The target is a 2'-5' RNA ligase superfamily protein from Chitinophaga. The site is a patch of loops, strands and a short helical stretch, where aromatic rings and prolines mingle with polar side chains.

Target sequence: MDPLPSLIVTLQMDDAAQAFFNAQRVRYYPAYANRVAAHLTLFHYLPENQSVVRATLAAQAAMPVFDLEVTGLFNMGKGLAYTLQSNVLAQWHKNLQQSLAPWLIPRDRQPLWPHVTIQQRVTTYKATQLQRQLEQDFQPFTVQAMGICGWHYQQGAWTAAGAWAFGKKQA

Starting minibinder: MTIEELHREAVAEIRRLLAAGDRDAARRAYDEFFERLSEIPVEGNEEAIRAYHLAYGDVHFELEGFDL

All structures and outcomes here are computed by a structural model, plausible but untested by experiment. The binder starts with its third helix against target Phe74, Met76 and Trp113, its second helix beside target Pro106, and its tail reaching target Tyr153 and Trp158. Each mutant carries edits to the binder and is compared with the parent, the best design so far.

Q: What does His60Tyr do in the third helix?

A: The prediction barely moves, so the parent stays. His60 has no lasting contact with the target, and the larger tyrosine only grazes target Arg107.

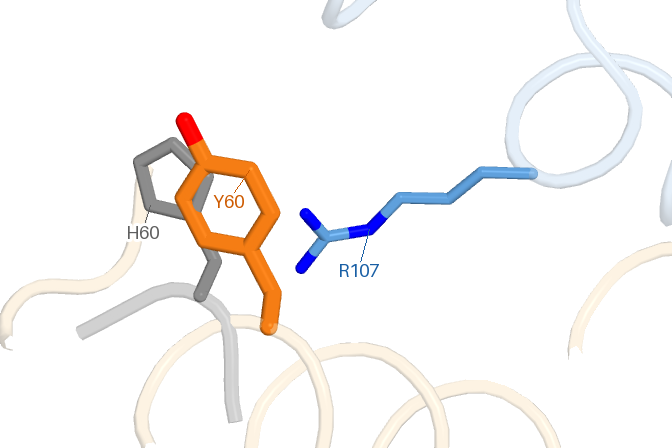
His60Tyr beside target Arg107, with the old side chain gray, the new one orange and target residues blue. These views use one predicted model apiece and draw its polar contacts as dashes; a bond that most other predictions lack is treated as absent in the text.

Q: How does Phe66Ile fare in the tail?

A: It ranks about level and is not kept. Isoleucine rests on target Tyr153, as the ring did. Binder Asp67 gains a salt bridge to target Arg121 while binder Leu68 leaves target Ile8 and His44, changes that may cancel.

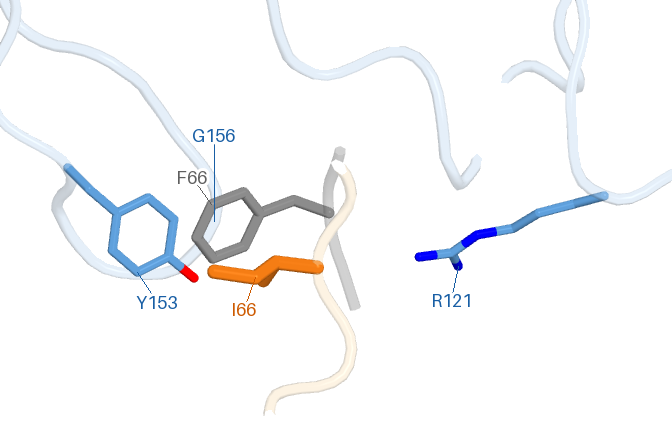
Phe66Ile with target Arg121, Tyr153 and Gly156.

Q: What about Leu68Ile, at the tip of the tail?

A: This mutant comes out ahead in the prediction and becomes the parent. Both side chains sit against target Ile8, His44 and Trp158. Isoleucine is similarly hydrophobic but branches nearer the backbone, so the gain may come from a closer fit to the same partners.

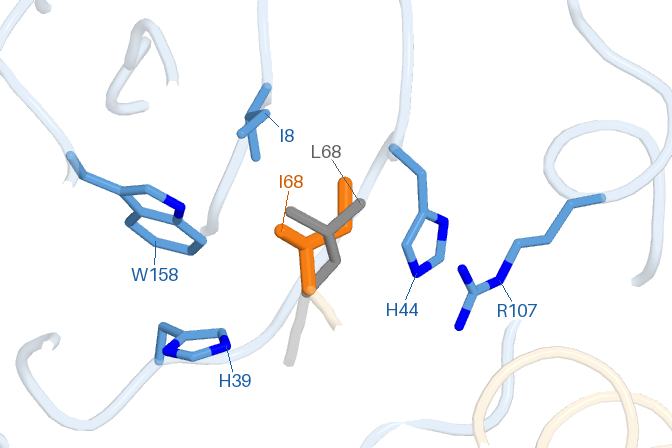
Leu68Ile among target Ile8, His39, His44, Arg107 and Trp158.

Q: How does the third helix respond to Tyr56Asn?

A: The mutant underperforms in silico and is dropped. Asparagine still meets target Arg107, and binder Phe34 picks up contacts with target Pro106 and Arg107. A small amide probably covers arginine's long side chain less well than an aromatic ring does.

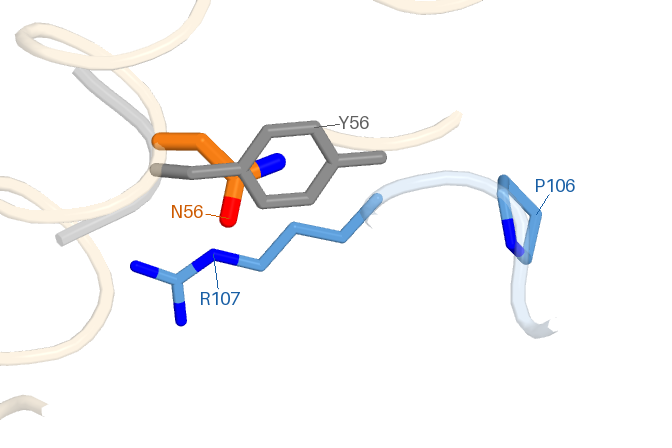
Tyr56Asn near target Pro106 and Arg107.

Q: And Phe61Ile, farther along that helix?

A: The ranking is much the same, and the parent remains. Phenylalanine lies against target Arg121, whereas isoleucine merely brushes it and target Gln120. The ring's contact seems to contribute little.

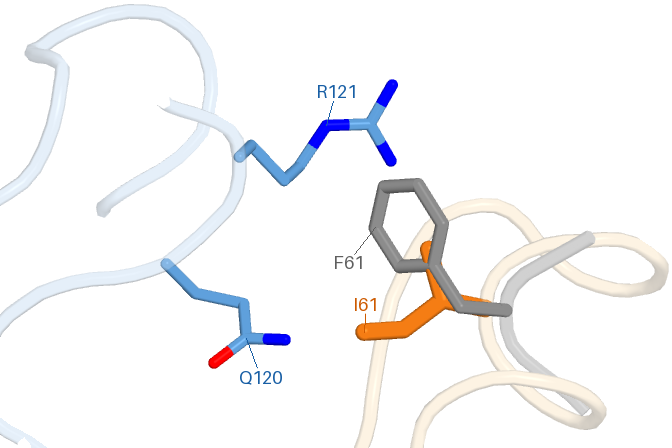
Phe61Ile near target Gln120 and Arg121.

Q: What happens with Arg23Asp in the second helix, His53Glu in the third, and Phe66Asp and Ile68Phe in the tail?

A: The mutant ranks far lower and is discarded; the model cannot place it reliably. In the parent, binder Arg23 has no stable target partner, but binder His53 hydrogen-bonds to the backbone of target Pro111 and leans on target Trp113. The tail edits put a charge beside target Tyr153 and a larger group where isoleucine fitted. Several of these could hurt, and none can be singled out.

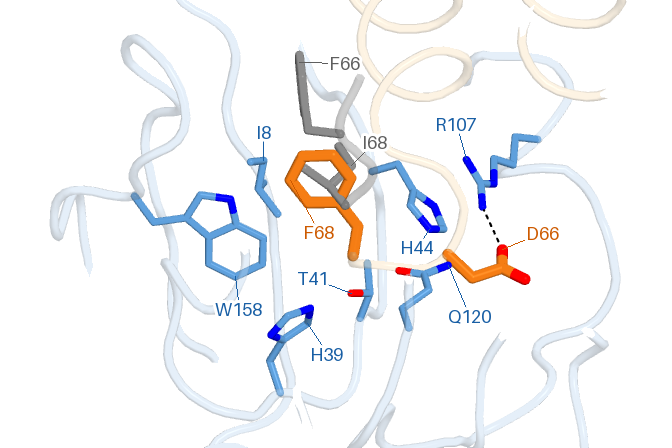
Ile68Phe and Phe66Asp with target residues including Ile8, His44, Arg107 and Trp158.

Q: How does Phe66Leu compare in the tail?

A: It is predicted to impair binding and is rejected. Leucine keeps the contact with target Tyr153, but binder Asp67 loses its salt bridge to target Arg107 and settles against target Gln120. Since isoleucine was tolerated here, that lost charge pair is a likelier cause than the missing ring.

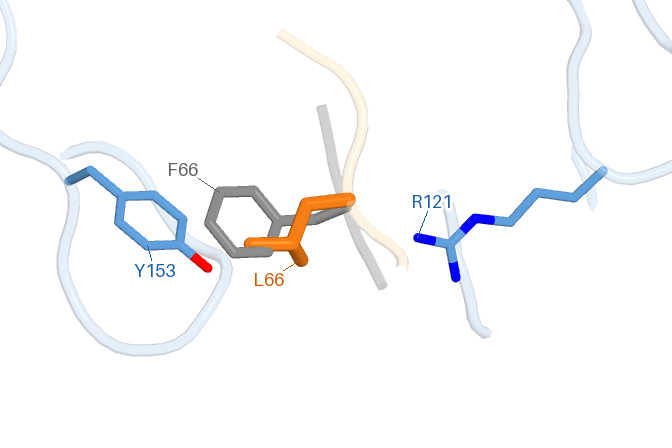
Phe66Leu with target Arg121 and Tyr153.

Q: What does Arg50Phe do in the third helix?

A: It falls far behind in the prediction, with no dependable docked arrangement, and the parent stands. Binder Arg50 lies against target Phe74 and Trp113. A flexible, positively charged chain can stretch across aromatic faces, and a rigid, neutral ring apparently cannot take its place.

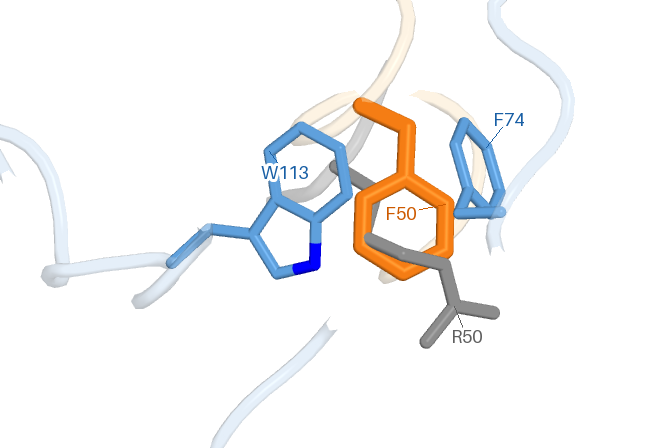
Arg50Phe beside target Phe74 and Trp113.

Q: What of Glu43Asp, in the loop before the third helix, with Arg50Gln, Leu54Ala and Phe61Leu in the helix itself?

A: The set underperforms badly in silico, yields no trustworthy complex and is dropped. Binder Glu43 only skims target Lys94 and Pro111, and the contact of binder Phe61 with target Arg121 already looks dispensable. Binder Arg50 and Leu54, however, cover target Phe74 and Trp113, with the leucine also reaching target Met76. Shortening both plausibly strips this hydrophobic patch of its partners, though the edits are not separated.

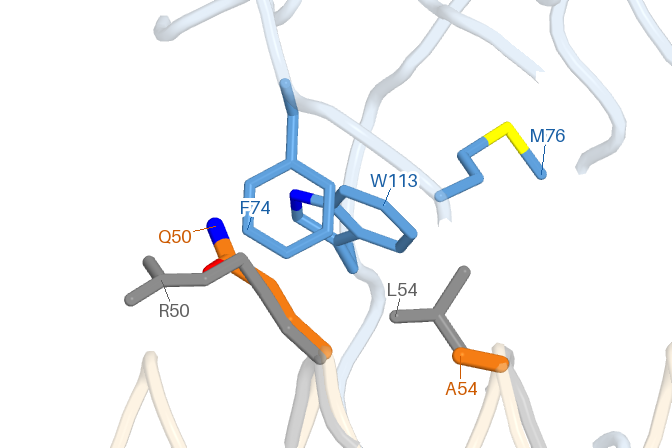
Leu54Ala and Arg50Gln by target Phe74, Met76 and Trp113, with the mutant laid onto the parent's pose.

Q: How do Glu43Gln in that loop, Arg50Lys and Gly57Asn in the third helix, and Phe66Trp in the tail fare together?

A: They rank about even with the parent, which is retained. Glutamine makes no lasting contact, while lysine, long and positive like arginine, stays on target Phe74 and Trp113. Asparagine hydrogen-bonds to target Arg107 and His115, where glycine hardly reached the target. Tryptophan adds contacts with target Ile8 and Trp158 and a hydrogen bond to target Tyr153. Possibly offsetting this, binder Asp67 loses target Arg107 and binder Ile68 loses target Trp158.

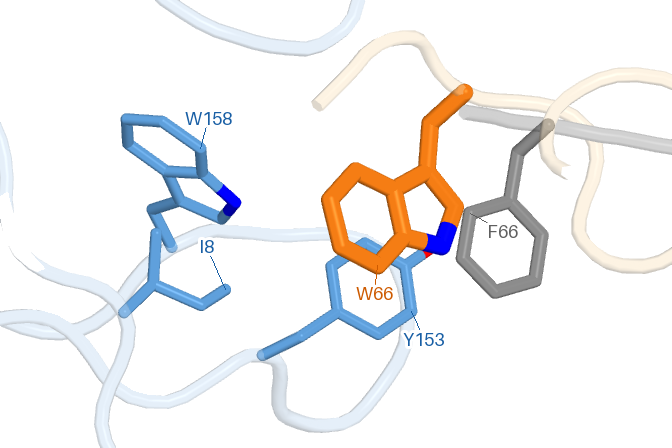
Phe66Trp among target Ile8, Tyr153 and Trp158.

Q: What follows from Ser38Arg in the second helix, Ile49Val and Arg50Ser in the third, and Phe66Leu in the tail?

A: The mutant ranks much lower, its placement is uncertain, and it is set aside. A bulky arginine replaces a serine just touching target Pro106, valine trims a side chain lying on target Pro111 and Trp113, and serine removes the long reach to target Phe74 and Trp113. Phe66Leu was unfavorable alone, so the blame may be shared.

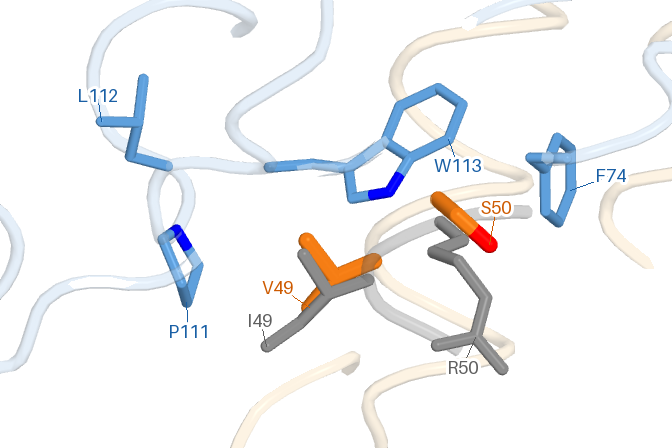
Ile49Val and Arg50Ser near target Phe74, Pro111, Leu112 and Trp113.

Q: What is the effect of Asp67Asn in the tail?

A: It comes out behind in the prediction and is not carried forward. Aspartate forms a salt bridge with target Arg107, whereas neutral asparagine hydrogen-bonds to target Gln120 instead. The two are similar in shape, which suggests that the charge matters.

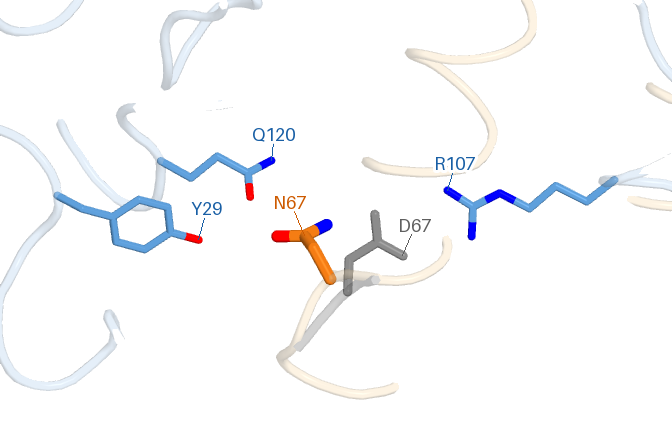
Asp67Asn with target Tyr29, Arg107 and Gln120.

Q: How does Tyr52Thr fare in the third helix?

A: It outperforms the parent by a wide margin in silico and replaces it. Threonine still touches target Gln110, though without tyrosine's hydrogen bond. Binder Phe34 gains contacts with target Pro106 and Arg107, binder Glu35 also meets that proline, and binder Arg15 no longer sits close to the like-charged target Lys78. Removing the bulky ring may let the binder seat better.

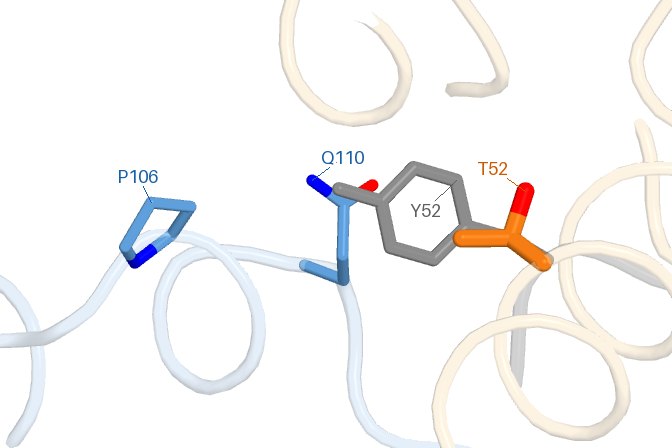
Tyr52Thr near target Pro106 and Gln110.

Q: What does Ile68Thr do at the tip of the tail?

A: It ranks lower, so isoleucine stays. Threonine keeps target His44 but loses the packing on target Ile8, Thr41 and Trp158, and its backbone hydrogen bond moves from target His39 to Thr41. The binder shifts, gaining some contacts while its Val42 and Ile49 leave target Pro111. A smaller, polar side chain probably anchors poorly in this partly hydrophobic pocket.

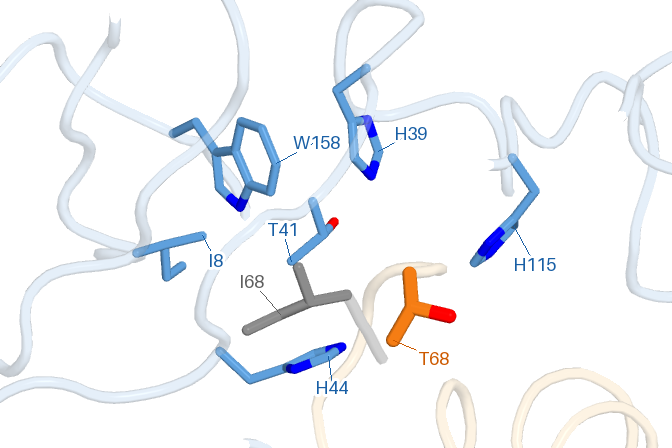
Ile68Thr with target residues including Ile8, His39, Thr41, His44 and Trp158.

Q: What about Tyr56Phe in the third helix?

A: It is predicted to improve binding and becomes the parent. Tyrosine lies on target Arg107 and Gln110, while phenylalanine, lacking the hydroxyl, only grazes the arginine. The binder repositions: its Tyr30 meets target Arg107 and its Asp31 meets target Pro106, but its His53 loses the hydrogen bond to target Pro111. These mixed changes do not clearly explain the gain.

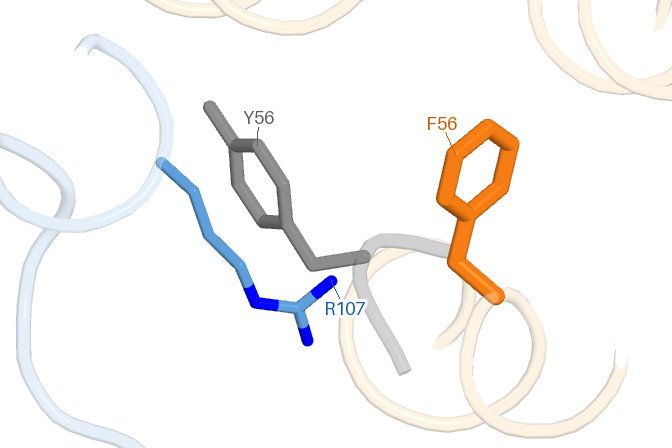
Tyr56Phe beside target Arg107, with the old binder laid onto the new pose.

Q: What happens with Arg27Ile in the second helix and Glu46Asp, Ala55Met and Phe61Trp in the third?

A: The mutant comes out far behind in the prediction and is discarded. Binder position 27 loses its hydrogen bond to target Tyr45, the shorter aspartate lets go of target Trp113, and methionine loses alanine's faint touch on target Met76. Tryptophan keeps phenylalanine's contacts with target Ala33, Arg35 and Arg121 and adds a hydrogen bond to that alanine's backbone. New salt bridges to target Arg107 evidently do not compensate, and no single edit can be blamed.

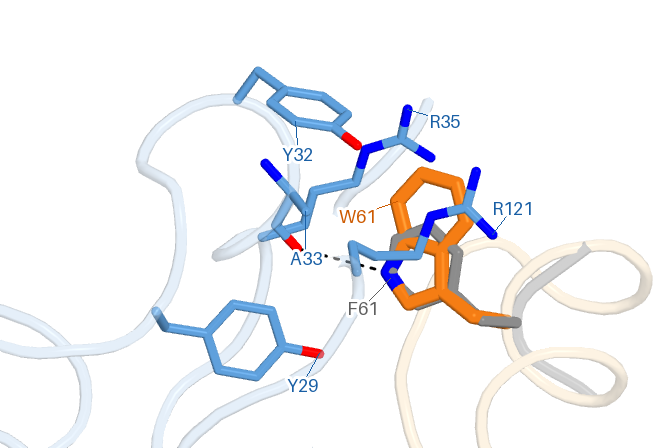
Phe61Trp among target Tyr29, Tyr32, Ala33, Arg35 and Arg121.

Q: How do Phe34Gln and Glu39Arg in the second helix fare with Thr52Lys and Phe61Ile in the third?

A: Together they rank higher, and all are kept. Glutamine stays on target Pro106 and hydrogen-bonds to the backbone of target Arg107, which phenylalanine's ring cannot do. Lysine hydrogen-bonds to target Gln110, where this parent's threonine has no stable contact. Binder position 39 remains without a steady partner, and isoleucine gives up the ring's contacts to brush target Gln120. The binder shifts again, returning its Ile49 and His53 to target Pro111. The new hydrogen bonds may help, but the credit belongs to the set.

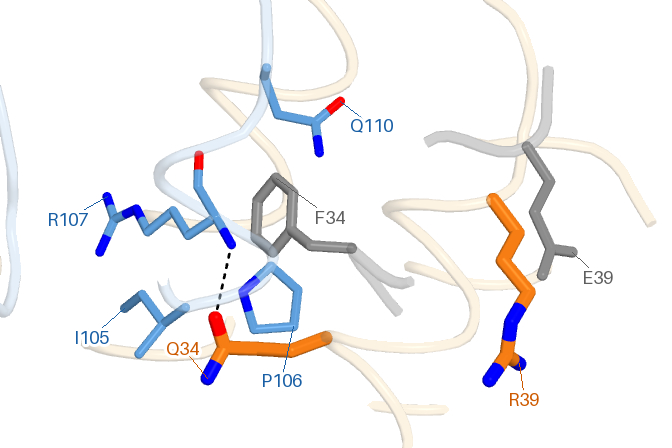
Phe34Gln and Glu39Arg near target Ile105, Pro106, Arg107 and Gln110.

This mutant is the best design overall. It ranks far above the start, has a confidently predicted interface, and carries Phe34Gln, Glu39Arg, Tyr52Lys, Tyr56Phe, Phe61Ile and Leu68Ile.

Final sequence: MTIEELHREAVAEIRRLLAAGDRDAARRAYDEFQERLSRIPVEGNEEAIRAKHLAFGDVHIELEGFDI

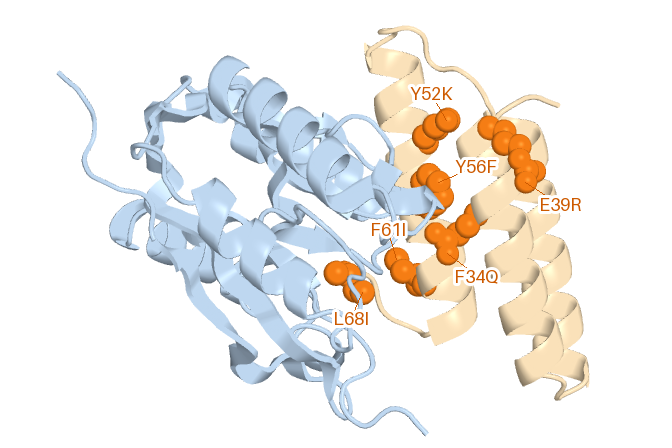
The final complex, with the target pale blue, the binder pale orange and side chains that differ from the start as orange spheres.

For this target, the predictions favor a helix covering target Phe74, Met76, Pro111 and Trp113. Binder position 50 suits a long, positive side chain, either arginine or apparently lysine. Hydrophobic Ile49 and Leu54 accompany it in the binder, along with His53 hydrogen-bonding to the target backbone, though these were changed only in combinations.

Around target Pro106, Arg107 and Gln110, the predictions favor phenylalanine at binder position 56 and something less bulky than tyrosine at 52. Lysine there and glutamine at 34 supply hydrogen bonds in the best design. In the binder's tail, they favor a negative charge at 67 for target Arg107 and isoleucine at 68 for target Ile8, His44 and Trp158. Binder position 66 accepts phenylalanine or isoleucine against target Tyr153.

The binder changes to avoid, by the same predictions, are phenylalanine at 50, asparagine at 56 or 67, leucine at 66 and threonine at 68, and probably any shortening of the side chains that cover target Trp113.